Designing an antibody Fv against a Clostridium RNA polymerase sigma subunit

A tyrosine set among the charged side chains of one helix marks this site on the target, RNA polymerase subunit sigma from Clostridium. Every structure and binding outcome here is predicted by computation, not measured.

Target sequence: MRVSNEYKKIEAMLFNYKQTEVEIKNIELDIEEIKNEYRGVGTIYYGDKTSSTNKITSSVENEIEYKENKIYNLEILKRKKEIELQRIDNVLSILTEDEYRLIELRYFKKLQYKQIADRLCMNDIYIIDKKKKILNKLIPLMNLC

Starting Fv: VH: QVQLQESGPGLVKPSETLSLTCTVSGFPAGIIFWHWVRQAPGKGLEWLGVIEPQRKTTYNTPFTSRLTISVDTSKNQFSLKLSSVTAADTAVYYCARMIRRSLAHWGQGTLVTVSS VL: EIVLTQSPDFQSVTPKEKVTITCRASQSVDDDLHWYQQKPDQSPKLLIKHATESLSGIPSRFSGSGSGTDFTLTINSLEAEDAATYYCQQSYDSPWTFGQGTKLEIK

Predicted structure:
């Protein structure tokens, strides 16, 4: 049975679609948590009558810059995951209703082939072959390396 | 990003044909499942139908004889035509994009009033 | 045709309370049940898809549960901005259908 690396990759992307959505939500929570911690840093006072205001200001500026850079990197990671999901959504749009239903049952509802066969009133060997044809059609549209 | 904008006349006379378009920007209109939903004033949401990328249409049962959904790829638009309208067809009409069987993106809606 | 029955039809609630809205399907729809929020004069907005799946950009206080015929939308610690009408919708079988809606008002 020929199964390319690109075939295995698209299967993983489809299977993990919901997990990727959860990861995006968790990144949003991570960003919110850092922003709340940033407010806590704002309560560290500056006016502690030291002769070296540059050191105090520089230390607070470094902490703010560190947290802002961390948020920026998280937003980049979030956007990358969002783009991955958007590419999946776009390529799935070329499928007929019947083709989409098969992909949905297998990868989004995670049914076994016998369960899919029962629901669609089809032979499970036919479903496996049809799924392979569908995924091979999607691979060039996904721009997988 | 994909943006959806409904347009059409705000007023249609009884027995005439209601004609609406949904203009899609940022994405080719001919390669997505396109849904129409309506909402009569003070009422709930009512699914009207869908057009698939291969131009197959499926309509809600009460509308099978009156409803036509089509796509014009040269204008990047989807169209809805509802014939023989009555006051019961007064509603806000929405176009919506399906992603994984849910209606993830909606236009802003356009009110169509059927009145003499 | 699959009929979706929501309960309650309307509810007046105090901010910060927990709110539950139920949707009962006339036959099994597996997890092909979605929840929408519609504020006055606005388009519906997808809140929860496939019964339980949360969405980016939707506040974490919204959650969904259930499968088959009985589904629940939960709003933990209601906010004033959550005043809206909520709809369930099934995509299991054609024609797609919506529940009749649940209107939430803030006291």
């Amino acid at each position: 049975m020929r199964v390319s690396n690109e075939y295995k990759k698209i299967e993983a992307m489809l299977f993990n679609y919901k997990q990727t959505e959860v990861e995006i939500k968790n990144i949003e929570l991570d960003i919110e948590e850092i922003k709340n911690e940033y407010r806590g840093v704002g309560t560290i006072y500056y006016g502690d009558k030291t002769s070296s205001t540059n050191k105090i200001t520089s230390s607070v500026e470094n902490e703010i810059e560190y947290k802002e850079n961390k948020i920026y990197n998280l937003e980049i990671l979030k956007r990358k995951k969002e783009i991955e999901l958007q590419r999946i959504d776009n390529v799935l749009s070329i499928l007929t209703e019947d083709e989409y239903r098969l992909i949905e049952l297998r990868y989004f509802k995670k049914l076994q082939y016998k369960q899919i066969a029962d629901r669609l009133c089809m032979n499970d060997i036919y479903i496996i072959d049809k799924k392979k044809k569908i995924l091979n059609k999607l691979i060039p549209l996904m721009n997988l390396c | 990003q994909v943006q959806l904008q409904e347009s059409g006349p705000g007023l249609v006379k009884p027995s005439e044909t209601l004609s609406l378009t949904c203009t899609v920007s940022g994405f080719p209109a001919g390669i997505i499942f396109w849904h129409w939903v309506r909402q009569a004033p003070g009422k709930g949401l009512e699914w009207l139908g869908v057009i698939e990328p291969q131009r197959k249409t499926t309509y809600n049962t009460p509308f099978t004889s009156r409803l036509t959904i089509s796509v014009d790829t040269s204008k990047n638009q989807f169209s809805l035509k509802l014939s023989s309208v009555t006051a019961a067809d007064t509603a806000v009409y929405y176009c919506a994009r399906m992603i994984r069987r849910s209606l993830a993106h909606w236009g802003q809606g356009t009110l169509v009033t059927v009145s003499s | 045709e699959i009929v979706l029955t929501q309960s309650p039809d309307f509810q007046s609630v105090t901010p910060k309370e927990k709110v539950t809205i139920t949707c009962r399907a006339s036959q099994s729809v597996d997890d092909d049940l979605h929840w929408y929020q519609q504020k006055p004069d606005q388009s519906p907005k997808l809140l929860i898809k496939h019964a339980t799946e949360s969405l980016s950009g939707i506040p974490s206080r919204f959650s969904g549960s259930g499968s088959g015929t009985d589904f629940t939308l939960t709003i933990n610690s209601l906010e004033a901005e959550d005043a809206a009408t909520y709809y369930c919708q099934q995509s299991y079988d054609s024609p797609w259908t919506f529940g009749q809606g649940t209107k939430l008002e803030i006291k």

Numbering is sequential along each chain, and binder residues are marked VH or VL. The tyrosine is target Y100. Each variant is compared with the working design, the best so far, beginning with the starting Fv.

1. VH I31->W with VL S54->D and S56->G is expected to reduce affinity sharply. Originally, the VH I31 backbone hydrogen-bonds to target S93, VL S54 grazes target K25, and VL S56 hydrogen-bonds to target E28. The variant cannot be placed reliably, so added bulk and the lost hydroxyl at VL 56 are only possible causes.

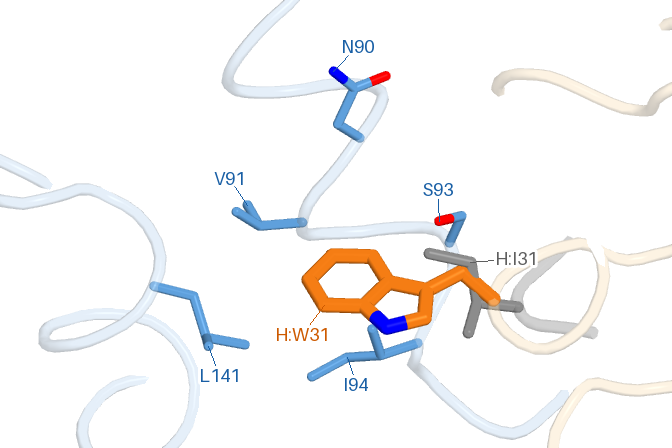
VH I31->W near target N90, S93 and I94, with the old side chain gray, the new one orange and target residues blue. Dashes in these pictures mark polar contacts in a single prediction; the text follows the consensus of the predictions, so the two can differ.

2. VH R101->K with VL S56->N is predicted to diminish binding greatly. In CDR-H3, the arginine forms salt bridges with target E97 and E104 and rests against Y100. Lysine keeps the charge but lacks the flat, branched tip, which may matter, as may disturbing the bond to target E28. No dependable complex emerges to distinguish these explanations.

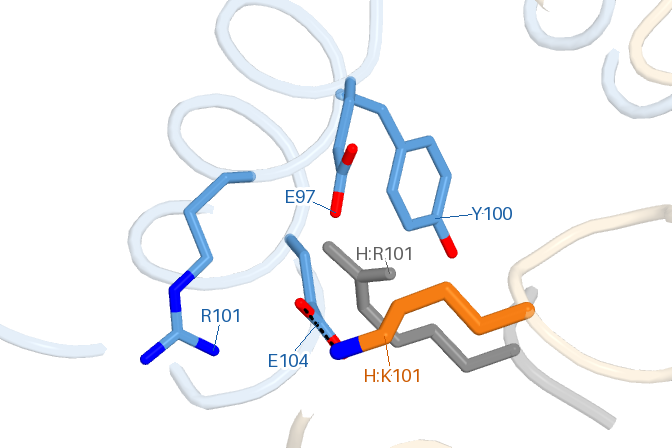
VH R101->K among target E97, Y100, R101 and E104.

3. With VH R100->Y and VL S56->I, predicted binding is much reduced. VH R100 lies against target Y17 and F108 and pairs with E21. The new contacts are uncertain, but tyrosine cannot supply that salt bridge, nor can an isoleucine side chain hydrogen-bond to target E28.

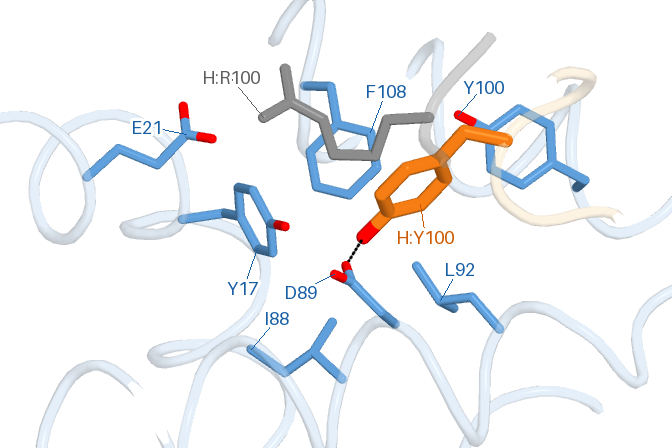
VH R100->Y near target Y17, E21, Y100 and F108.

4. Combining VH I99->Y, VH R101->M and VL D32->Q is predicted to be very harmful. VH I99 normally touches target D89, while VL D32 pairs with target R101 and K109. Removing salt bridges from both binder chains may be responsible, though the variant has no trustworthy placement.

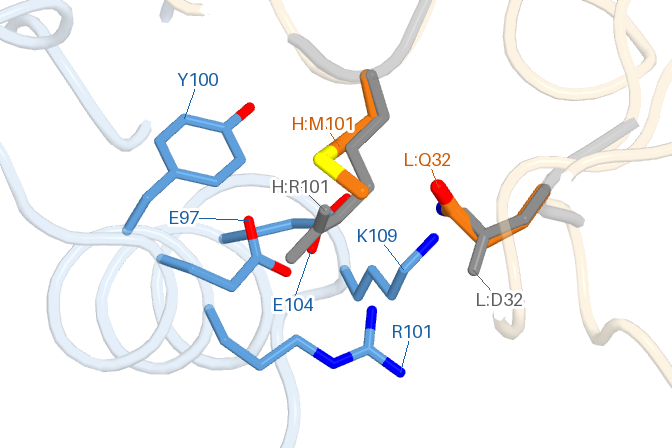
VH R101->M and VL D32->Q, laid onto the earlier design's pose, near target E97, Y100, R101, E104 and K109.

5. VH I32->Q with VL S54->D is expected to reduce affinity severely. The original residues only brush target S93 and K25, respectively, and the variant settles into no clear binding mode. Such faint contacts do not explain the loss.

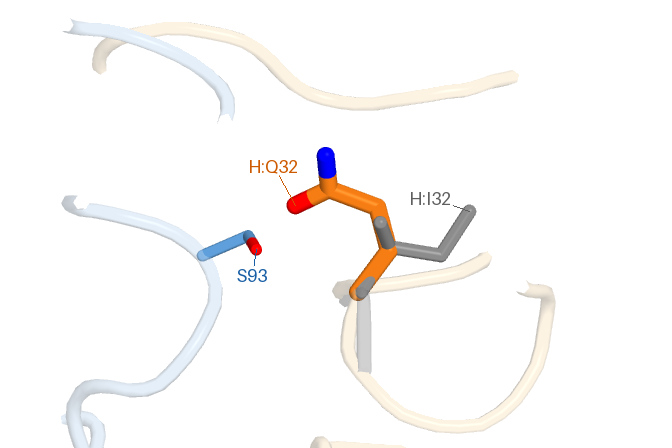
VH I32->Q beside target S93.

6. VH I31->L with VH R101->F is predicted to boost binding greatly. Leucine loses the backbone bond to target S93 and only skims the surface. Phenylalanine gives up the salt bridges but lies against target E97, Y100, R101 and E104, while VH F33 and M98 gain contact with target Y100. Charged side chains have nonpolar stems, and a ring plausibly suits these while avoiding arginine's repulsion from target R101. Neither mutation is tested alone, and both enter the working design.

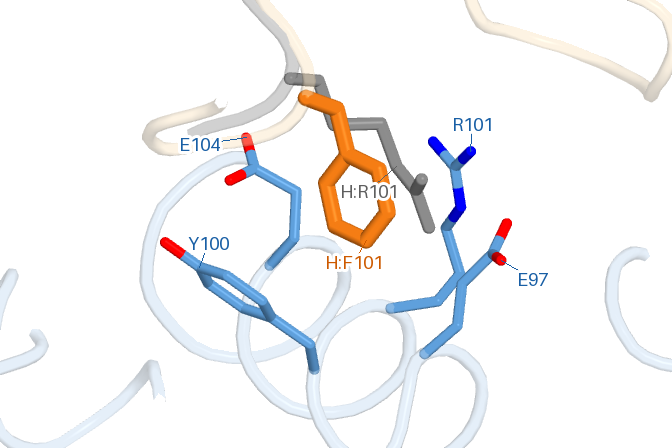
VH R101->F among target E97, Y100, R101 and E104.

7. With VH I32->G and VL Y92->W, predicted binding is improved. Where isoleucine had no lasting contact, glycine forms a backbone-to-backbone hydrogen bond with target S93, and VH L31 and P53 now meet target I94. Removing the side chain may let CDR-H1 approach more closely. Tryptophan stays against target R119, though the backbone bond there disappears. Both mutations are carried forward.

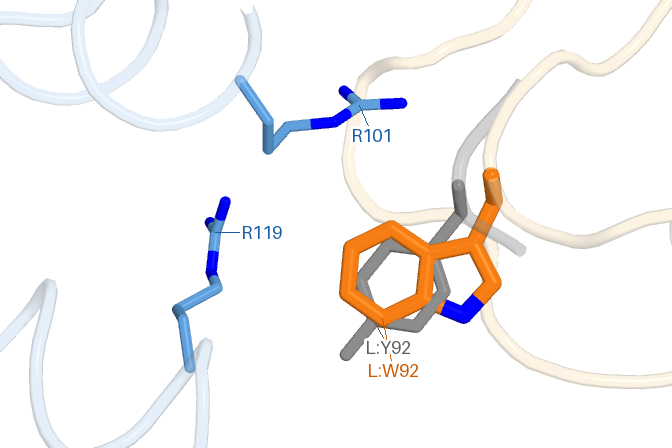
VL Y92->W near target R101 and R119.

8. VH P53->G with VH F101->R is predicted to diminish binding sharply. Glycine loses proline's contact with target I94. Arginine recovers its salt bridges but again sits near the positive target R101, and VH F33 loses contact with target L95, T96 and Y100. The ion pairs apparently cannot repay the lost packing.

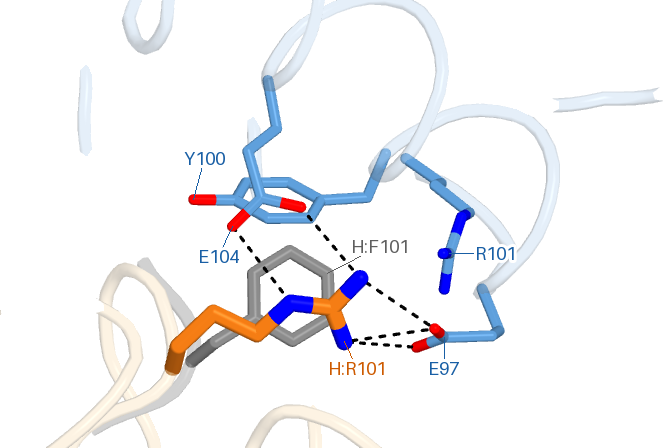
VH F101->R among target E97, Y100, R101 and E104.

9. The pairing of VH G32->L and VL K49->H is expected to reduce affinity. Leucine forfeits the backbone bond to target S93, and neighbouring contacts loosen, consistent with a need for close approach. In the VL framework, histidine replaces a salt bridge to target E21 with a hydrogen bond. Either could contribute.

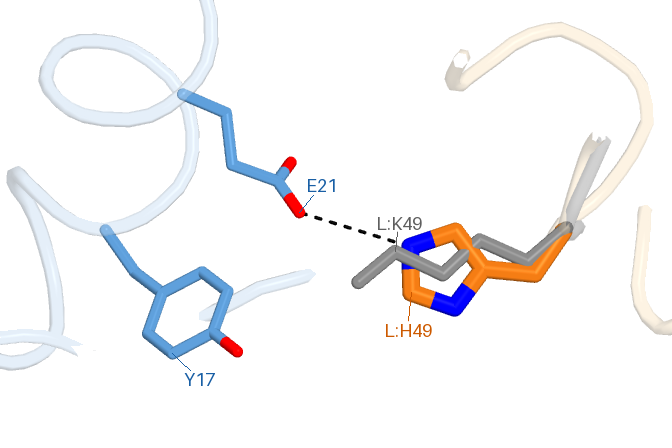
VL K49->H near target Y17 and E21.

10. Together, VL D32->W, W92->Y and S94->K are expected to enhance affinity. In CDR-L1, tryptophan trades aspartate's salt bridges for packing against target E104, L105 and K109. In CDR-L3, the restored tyrosine still touches target R119, and lysine forms a salt bridge with target E97 where serine had no stable partner. Both the broader packing and the new ion pair may help. All three mutations join the working design.

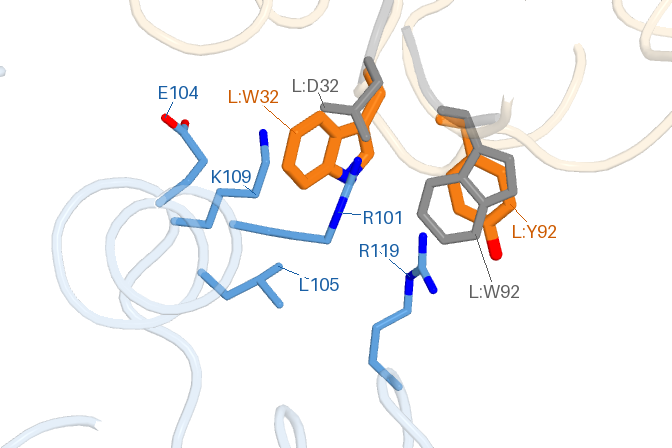
VL D32->W and W92->Y near target R101, E104, L105, K109 and R119.

11. VH R100->S with VH F101->I is predicted to be strongly harmful. Serine touches only target Y100, abandoning arginine's salt bridges to E21 and E104 and its contacts with Y17 and F108. Isoleucine keeps target E97 and Y100 but misses R101 and E104. The Fv shifts, possibly because the smaller side chains anchor CDR-H3 poorly.

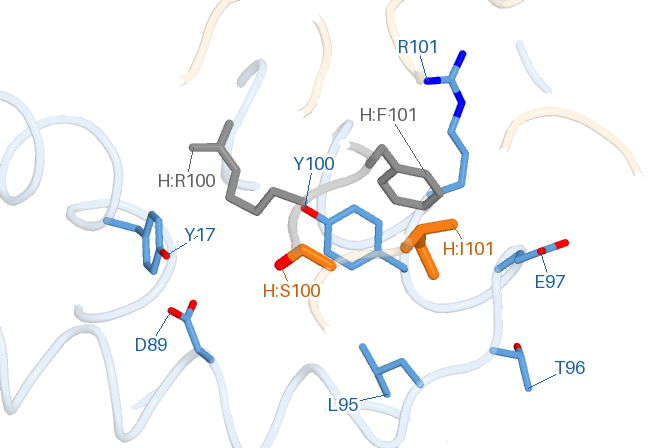
VH R100->S and F101->I near target Y17, E97, Y100 and R101.

12. After VH L31->G and P53->G, predicted binding is essentially unchanged, and the working design stays as it is. Both positions lose contact with target I94, and VH Q54 releases target I94 and T96. These contacts seem dispensable here, which points to the arginine as the likelier problem in variant 8.

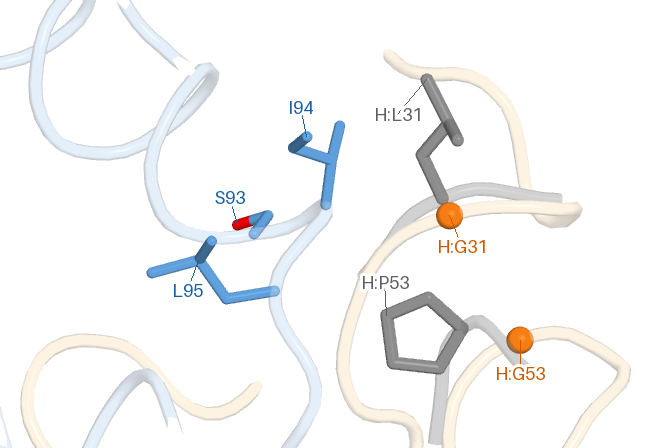
VH L31->G and P53->G beside target S93, I94 and L95.

13. VL H50->I with VL S56->D is predicted to diminish binding severely. In CDR-L2, the histidine hydrogen-bonds to target K109, and the serine to target E28 and E82. Isoleucine has no polar side-chain group, and aspartate would face two acids. These are plausible causes, but no reliable complex confirms them.

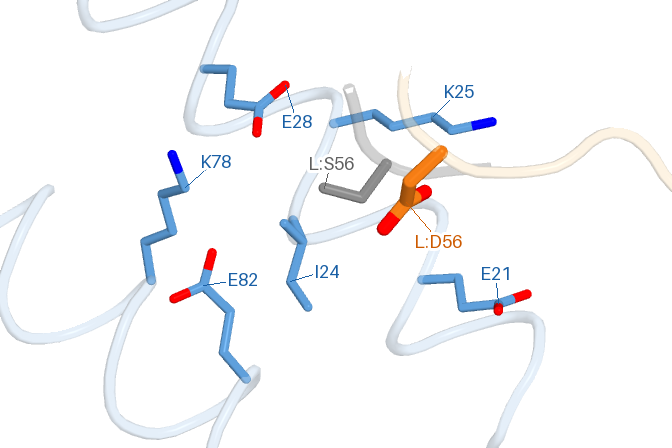
VL S56->D near target K25, E28, K78 and E82.

14. With VH F33->W and F101->I, predicted binding is greatly reduced. VH F33 spans target S93, L95, T96, E97 and Y100; tryptophan gains a hydrogen bond to the S93 backbone but leaves L95 and Y100. Isoleucine reaches only target Y100 and R101. Thinner packing at either position may account for the loss.

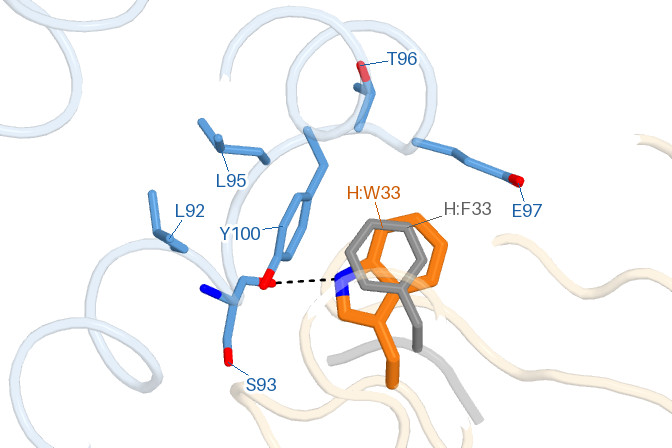
VH F33->W near target S93, L95, T96, E97 and Y100.

The best design overall is variant 10, predicted to bind far better than the start. It carries VH I31->L, I32->G and R101->F, with VL D32->W and S94->K.

Final Fv: VH: QVQLQESGPGLVKPSETLSLTCTVSGFPAGLGFWHWVRQAPGKGLEWLGVIEPQRKTTYNTPFTSRLTISVDTSKNQFSLKLSSVTAADTAVYYCARMIRFSLAHWGQGTLVTVSS VL: EIVLTQSPDFQSVTPKEKVTITCRASQSVDDWLHWYQQKPDQSPKLLIKHATESLSGIPSRFSGSGSGTDFTLTINSLEAEDAATYYCQQSYDKPWTFGQGTKLEIK

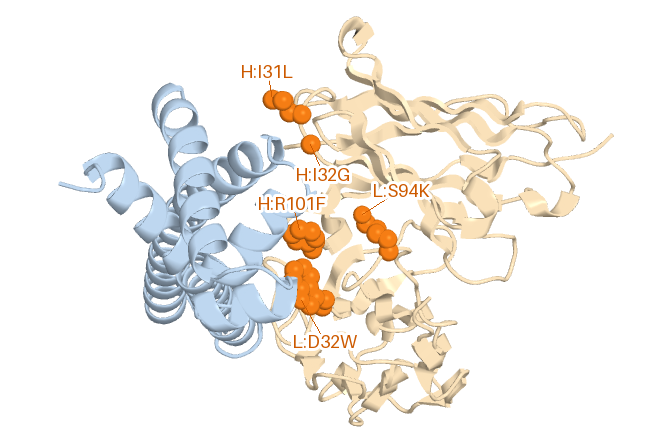
The final complex, with the target pale blue, the binder pale orange and side chains that differ from the start as orange spheres.

What does this target want from a binder? The predictions favor aromatic packing along the helix bearing target Y100: phenylalanine at VH 101 and VH 33, and tryptophan at VL 32. They also favor glycine at VH 32, bonded to the target S93 backbone. Around this core, they favor VH R100 and VL K49 facing target E21, VL K94 facing target E97, VL H50 bonding to target K109, and the small hydroxyl of VL S56 beside target E28 and E82. The side chains at VH 31 and 53 appear less important.

Because mutations always come in groups, these preferences are inferences. With that caution, the predictions argue against positive or aliphatic residues at VH 101, bulk at VH 32, and replacing VH R100 or VL S56.